Substitutions in a minibinder directed at a DUF6998 domain-containing protein

The starting design is a 65-residue helical minibinder that rests its second helix, and the loop leading into it, against a DUF6998 domain-containing protein from Actinomycetes. All structures and binding effects described here are predictions rather than measurements, and they may be mistaken.

Target sequence (possibly one domain of the protein): MDAVARVAELIRQRNLIDAELAACIGRPALVGHLGEWIASQVFGVELEHHATAKGIDGRFADGRTVNVKWYLEREGLIDLCPVDGPDLYLVMTGPKAPPVSSRGSTRPMTVNAVYLFDGATLVSDLLSRGRKIGVASSVRTALWDEAEIYPCRSNRFVLTSEQLEWLALLGHGA

Starting design: QTYEELIMELFAKVKDTVEDRIPEDDDLSEDEYIRAVFRRFAKHLGFSSSDYEDLFQQFLEWFYQ

Folding the sequences together gives this model.
Amino acid sequence: MDAVARVAELIRQRNLIDAELAACIGRPALVGHLGEWIASQVFGVELEHHATAKGIDGRFADGRTVNVKWYLEREGLIDLCPVDGPDLYLVMTGPKAPPVSSRGSTRPMTVNAVYLFDGATLVSDLLSRGRKIGVASSVRTALWDEAEIYPCRSNRFVLTSEQLEWLALLGHGA
Amino acid sequence: QTYEELIMELFAKVKDTVEDRIPEDDDLSEDEYIRAVFRRFAKHLGFSSSDYEDLFQQFLEWFYQ
Repeated sequence: MDAVARVAELIRQRNLIDAELAACIGRPALVGHLGEWIASQVFGVELEHHATAKGIDGRFADGRTVNVKWYLEREGLIDLCPVDGPDLYLVMTGPKAPPVSSRGSTRPMTVNAVYLFDGATLVSDLLSRGRKIGVASSVRTALWDEAEIYPCRSNRFVLTSEQLEWLALLGHGA
Repeated sequence: QTYEELIMELFAKVKDTVEDRIPEDDDLSEDEYIRAVFRRFAKHLGFSSSDYEDLFQQFLEWFYQ
């Protein structure tokens, strides 16, 4: 099989898998849609029916608003809502690794850690350091450590055995 | 807005963010940080990921002149 035919076959297989994922989640199989679906099914987030430009993807049962992020690379940056942000940021990350050139590798879509940030805490910290709130906001390591709810468990968001099993499945790269 | 104007908007936003960096706030090298910021703004502004590497090299040439 020549290289063009091999790549064409792989593209066809990829499209079939994306269609199956889309059928499972009811939306096109984009990382953001998959992340929101995971937030709904695993963490109990009730998703908003309509997209909002305000950076609120849904709510927890207690009414707290949440924005869901899934970063395939853990770079310490969070895209924050600059005005009237959510109560919480639910952030899922893949494995921690240095940035890689786009020419040589792809990052698998895995969930290796989960963080639940208090939005007001993030905003207060950034403003105290003279930083603007927005795209690519730097979030200090200490705040990431405090926000972690998986795999380091936290009393701030107790995970059931079933949730832990689901997260383990989502963490497998292969 | 022309494609060239959108590129200059991208470059300006990345430059502004990079110039405000407090290095103690992350553990990225300078090169890693700039690339991460670029990628996030490029995505935010709707650029195709297939263009990221070429646009990033153009940004670096412009930024470091």

The site is made mostly of target loops. From binder helix 2, R40 lies against target Y71, L77 and A136, forms salt bridges with E75 and D79, and hydrogen-bonds to the L77 backbone. Binder R39 pairs with target E73 and E75. Binder V37 contacts target A136, binder F41 and H44 meet target V135, and binder E32 rests on target P99. In the binder loop, I22 lies against target R131, while D25 and D27 pair with target R129 and K96, respectively. Substitutions are always in the binder, and each trial is compared with the parent sequence, the best design up to that point.

Trial 1. D20→E + R40→E is expected to hurt greatly, and no reliable binding pose emerges. D20 only grazes target R131 and K132 in the parent, whereas R40 is extensively engaged. A glutamate at 40 would bring negative charge toward target E75 and D79, making repulsion a likely cause, although the substitutions are not tested separately.

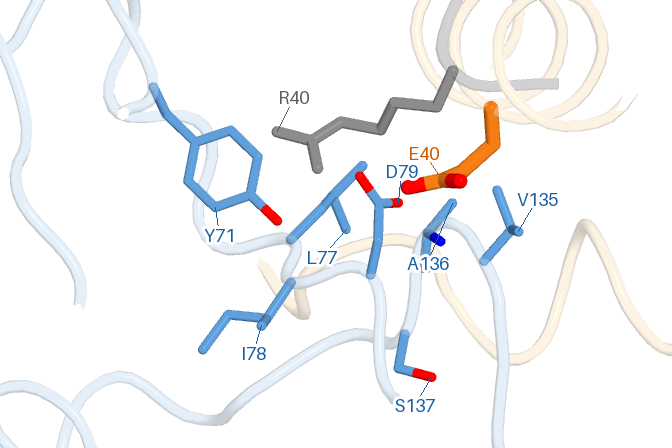
R40→E laid onto the parent's pose near target Y71, L77, D79 and A136, with the old side chain gray, the new one orange and target residues blue. Dashes in these pictures mark polar contacts in a single prediction; the text follows the consensus of the predictions, so the two can differ.

Trial 2. I22→M + Y33→D + V37→A + F41→M gives a large predicted loss, with the binder's placement left uncertain. In the parent, I22 contacts target R131, Y33 skims L77, R131 and S138, and V37 and F41 cover A136 and V135. Alanine and aspartate reduce the nonpolar surface of helix 2, which may loosen its fit, but no single substitution can be blamed.

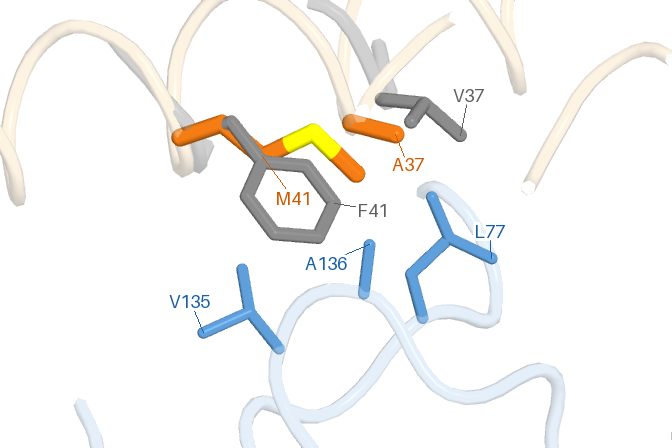
V37→A + F41→M laid onto the parent's pose beside target L77, V135 and A136.

Trial 3. L28→F + E32→F + A36→S + R40→K is predicted to destabilize the complex. The pose shifts: F28, where leucine only brushed target E75, meets E75, K96 and A97, and F32 trades P99 for E75, A97 and S101. S36 stays as peripheral as the alanine, and the binder D25 backbone gains a hydrogen bond to target T141. K40 retains L77, A136 and the D79 salt bridge, but loses Y71, E75 and the bond to the L77 backbone. Lysine's amine probably cannot serve as many partners as arginine's broad guanidinium group.

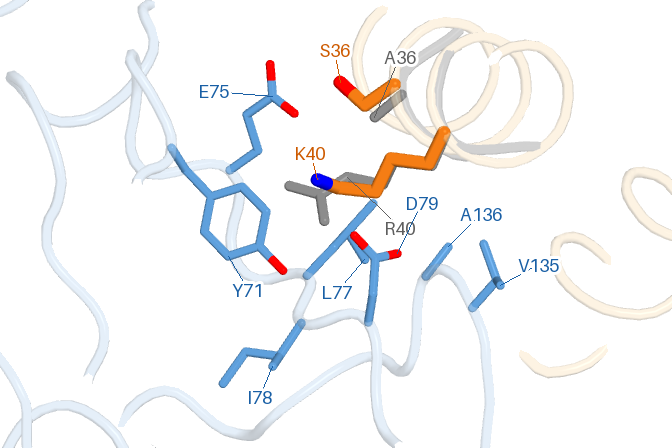
R40→K + A36→S with target Y71, E75, L77, D79 and A136.

Trial 4. With R40→S + F41→M, the design is expected to be a weaker binder. M41 contacts target V135 as phenylalanine did. S40, short and uncharged, only just reaches D79, V135 and A136, and the arginine's salt bridges and hydrogen bond disappear. The contacts therefore point to position 40 as the likelier cause.

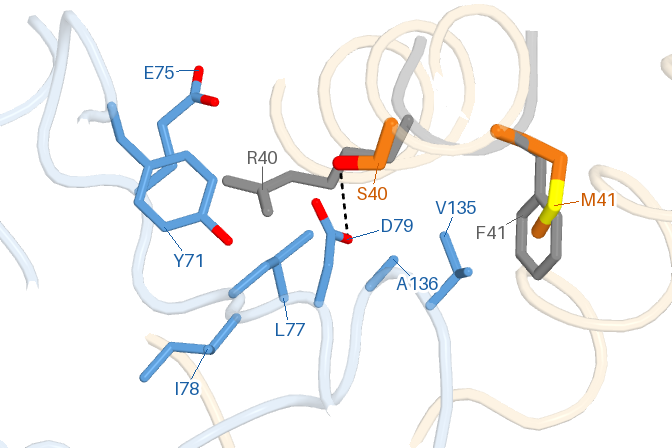
R40→S + F41→M near target E75, L77, D79, V135 and A136.

Trial 5. I22→D + D25→N is expected to help. D22 keeps the isoleucine's contact with target R131, adds S138, and takes over the R129 salt bridge from position 25. N25 instead sits against S138 and hydrogen-bonds to it, while binder D20 gains a salt bridge with R131. The pair seems to put the negative charge in a better place among the target's arginines while adding a neutral hydrogen-bonding group. Both substitutions enter the parent sequence.

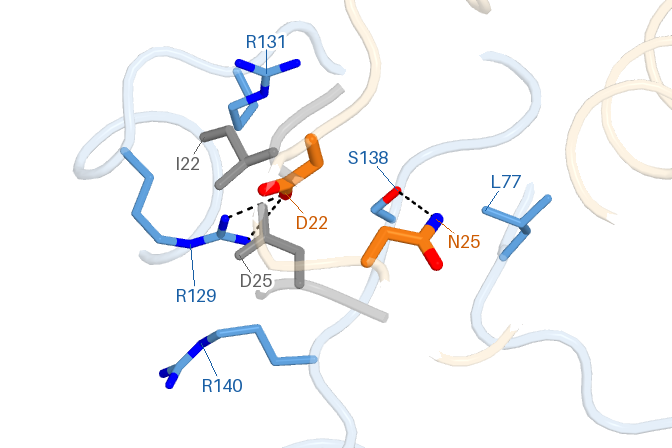
I22→D + D25→N with target R129, R131, S138 and R140.

Trial 6. E32→D + Y33→W brings a predicted loss. The shorter D32 no longer reaches target P99, and W33 contacts L77 much as tyrosine does in the parent. Binder N25 stops resting on target S138. These changes may outweigh the new links from binder D16, R21 and D22 to target K132, R131 and S138, respectively.

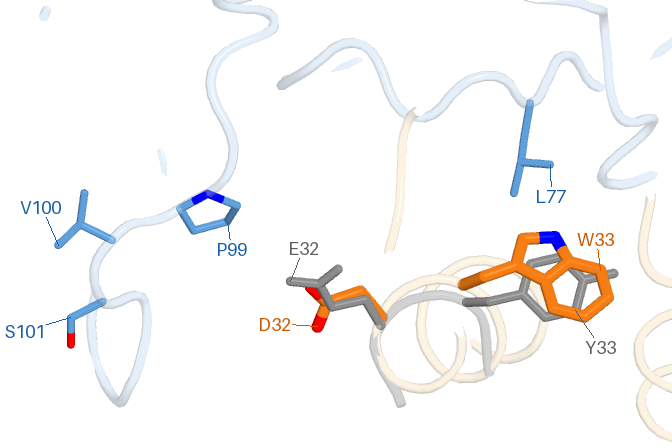
E32→D + Y33→W near target L77, P99 and S101.

Trial 7. R40→Y alone is predicted to destabilize the complex severely, leaving no dependable pose. The parent's arginine hydrogen-bonds to target Y71 and the L77 backbone and pairs with E75 and D79. Tyrosine offers bulk and a hydroxyl but no positive charge. Taken with the glutamate, lysine and serine variants, this suggests that the pocket needs arginine's combination of charge, reach and hydrogen-bond donors.

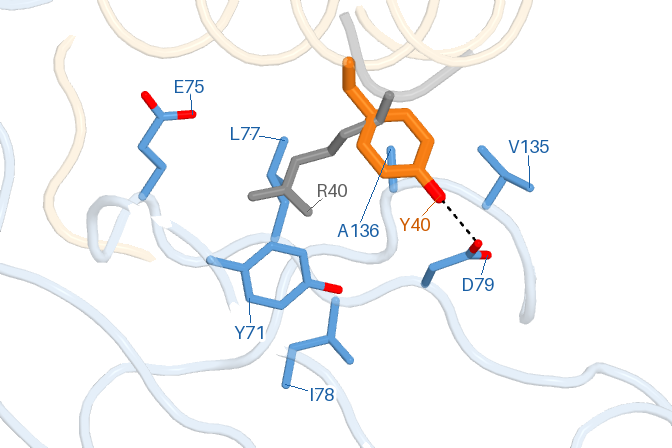
R40→Y with target Y71, E75, L77, D79 and A136.

Trial 8. D22→E + N25→D is expected to hurt. E22 forms a salt bridge with target R131 but gives up the aspartate's R129 bridge and its close fit against R131 and S138. D25 pairs with R129 and R131 at the cost of the asparagine's hydrogen bond to S138. Extra charge pairing apparently does not make up for the lost fit around that serine.

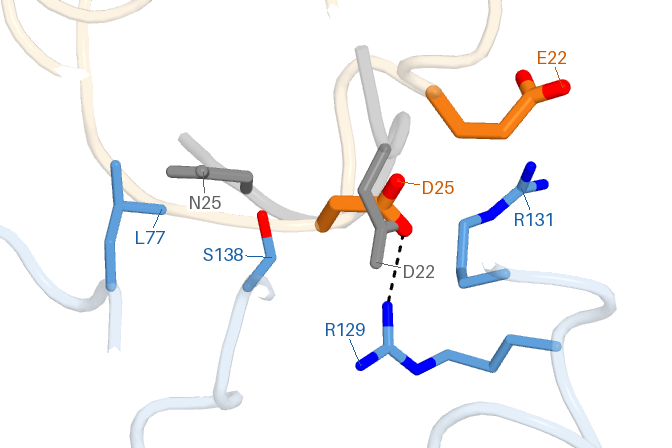
D22→E + N25→D beside target R129, R131 and S138.

Trial 9. R35→E yields a predicted gain. R35 lies against target R103, placing like charges together, whereas E35 makes only a glancing contact with R107. Relief of repulsion is thus a more plausible explanation than any new bond at this position. Elsewhere, binder D16 forms a salt bridge with target K132, and D20 exchanges its R131 bridge for contact with K132 and a hydrogen bond to its backbone. Binder D22 and N25 sit less closely on S138. E35 is carried forward.

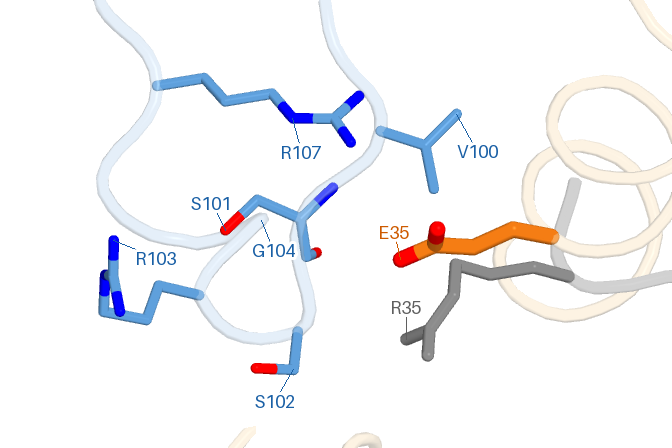
R35→E near target S101, S102, R103 and R107.

Trial 10. The D22→Y + Y33→V variant is expected to be a much weaker binder. Neither new residue holds a lasting contact. Position 22 loses the R129 salt bridge, the R131 contact and a backbone hydrogen bond to S138, and position 33 loses L77 and its own bond to S138. Binder E24 also leaves target R140 and T141, while binder R21 moves from R131 to K132 and A136. Removing the charge at 22 and shortening 33 together appear to dislodge the loop.

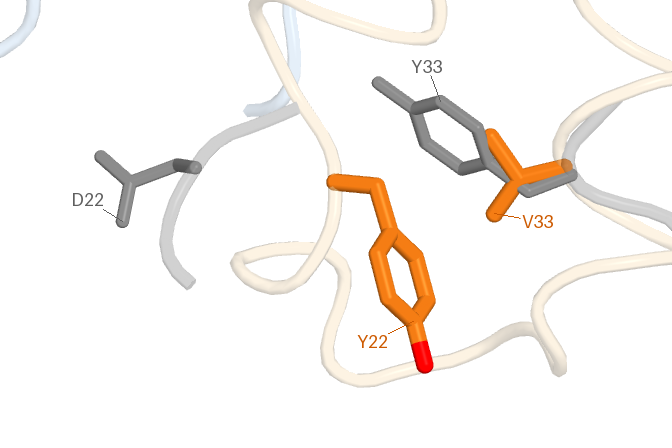
D22→Y + Y33→V with the parent laid onto the new pose, where no target residue is close enough to be drawn.

Trial 11. For D26→N, the prediction is a loss. The aspartate hydrogen-bonds to target T141, but the neutral asparagine, a poorer acceptor, finds no stable partner here. Binder D16 and D20 also lose their links to target K132, although D20 regains R131 and D22 and N25 settle back on S138. The missing T141 and K132 contacts could account for the result.

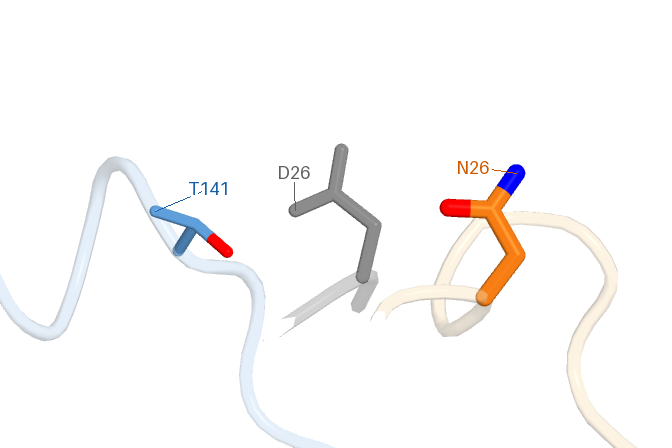
D26→N beside target T141.

Trial 12. T17→Q + D26→N is predicted to stabilize the complex. Q17 keeps the threonine's contact with target A136 and, being longer, also hydrogen-bonds to its backbone. N26 now bonds to T141 through both side chain and backbone. Binder D20 and D22 gain salt bridges with target R131 and binder L28 meets P98, while R21 loses its backbone bond to R131. Since D26→N alone was unfavorable, Q17 makes the difference, perhaps by anchoring helix 1 so that the loop seats better. Both substitutions are kept.

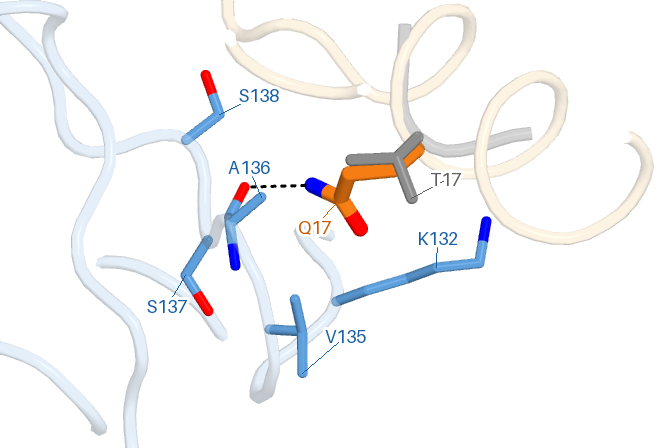
T17→Q with target K132, V135, A136 and S138.

Trial 13. A large predicted loss follows E53→D + Q57→D. Neither original residue in helix 3 engages the target consistently. D53 now lies against target R103 and bonds to it through the binder backbone, and D57 forms a salt bridge with it. Binder E35 gains a bond to the S102 backbone, and D22 and N25 move closer to S138. However, Q17 loses its packing on target A136, and D20 loses its packing on R131 and its bond to the K132 backbone. The pull on helix 3 may unseat helix 1, though the contacts do not fully explain so large an effect.

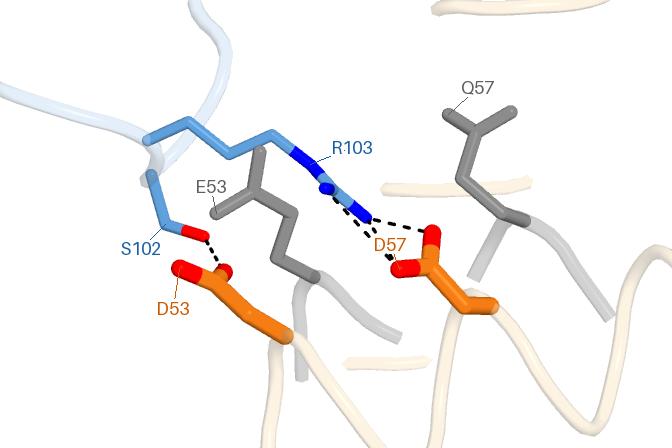
E53→D + Q57→D beside target S102 and R103.

Trial 14. D16→W + Q17→P + V37→M + F41→D is expected to hurt badly, and the complex has no convincing pose. In the parent, D16 brushes target K132, Q17 bonds to the A136 backbone, V37 contacts L77 and A136, and F41 covers V135. Proline cannot donate that bond and may disrupt helix 1, while aspartate at 41 would put a charge against a nonpolar residue. The individual contributions remain unresolved.

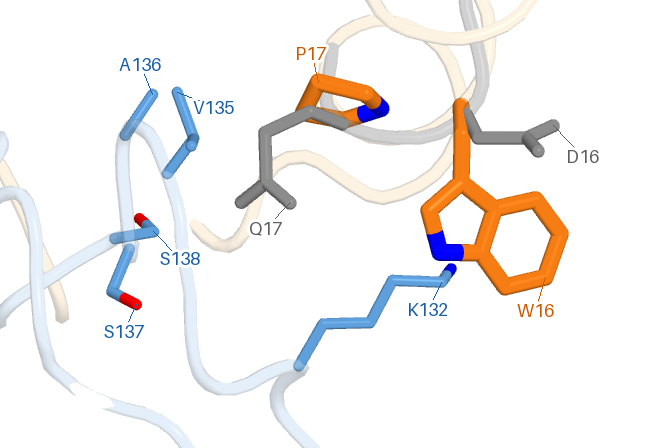
D16→W + Q17→P laid onto the parent's pose near target K132, V135, A136 and S138.

Trial 15. L6→R + E30→D + Y33→H + E53→D is expected to make a stronger binder. Positions 6 and 30 have no consistent target contact before or after. H33 only skims target L77 and lacks the tyrosine's hydrogen bond to S138, and binder L28 leaves P98. D53, unlike the glutamate, lies against R103 and hydrogen-bonds to its backbone and to S102. This is the most visible source of the gain, but D53 is not tested alone and was unfavorable alongside D57 in trial 13. The whole set passes into the parent sequence.

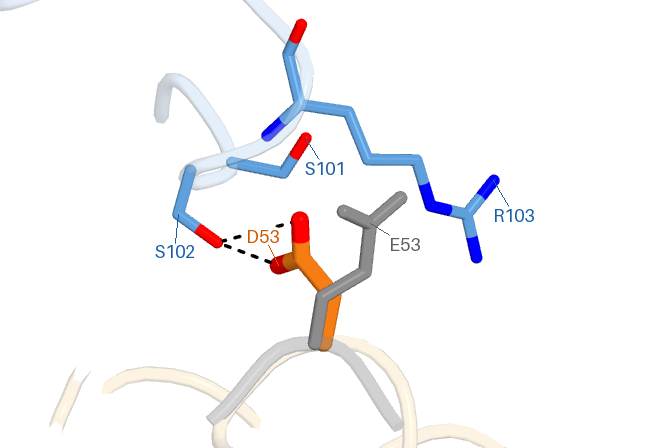
E53→D with target S101, S102 and R103.

Trial 16. D16→E + L28→A + A36→S + F41→P is predicted to destabilize the complex markedly. E16 loses the aspartate's salt bridge with target K132, A28 no longer reaches E75, S36 loosens from E75, and P41 retains only faint contact with V135 and A136. Binder D22, E32 and V37 also come away from target R140, P99 and A136, respectively. Distortion of helix 2 by proline could contribute to this widespread loosening.

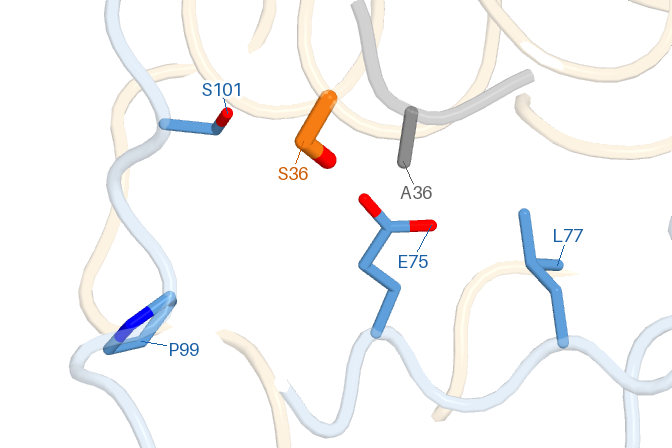
A36→S near target E75, L77, P99 and S101.

The best design overall comes from trial 15 and is expected to be a much stronger binder than the start, with a confidently modelled interface. It carries L6→R + T17→Q + I22→D + D25→N + D26→N + E30→D + Y33→H + R35→E + E53→D.

Final design: QTYEERIMELFAKVKDQVEDRDPENNDLSDDEHIEAVFRRFAKHLGFSSSDYDDLFQQFLEWFYQ

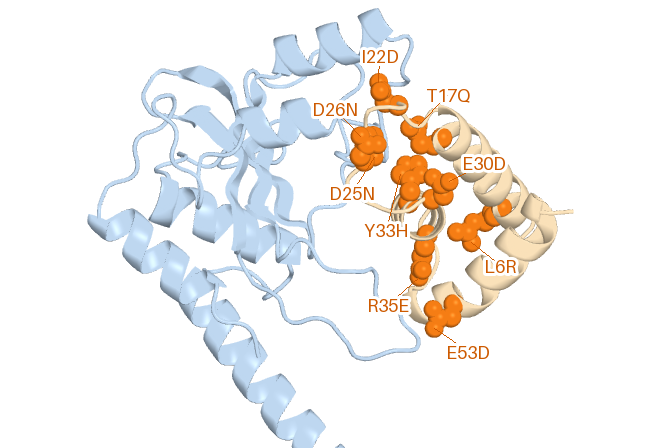
The whole final complex, with the target pale blue, the binder pale orange and side chains that differ from the start shown as orange spheres.

The predictions favor a binder centered on arginine at 40, pairing with target E75 and D79 and bonding to the L77 backbone. Beside it, they favor retaining nonpolar V37 and F41 over target L77, A136 and V135, along with L28 and A36 against E75 and E32 against P99, although these positions were only changed in combinations.

The basic stretch of the target is best met by acidic binder residues: D16 and D20 at K132 and R131, D22 at R129 and R131, and E24 at R129 and R140. Neutral amides suit the neighboring polar groups, with binder Q17 bonding to the A136 backbone, N25 to S138 and the G76 and V139 backbones, and N26, favored only together with Q17, to T141. Near target S101 to R103, the predictions prefer glutamate to arginine at binder position 35 and, more tentatively, aspartate at 53.

They argue against replacing R40, enlarging D22, combining aspartates at 53 and 57, and placing proline or an acid at 41. Added salt bridges do not assure a predicted gain when they come at the expense of existing hydrogen bonds and close packing.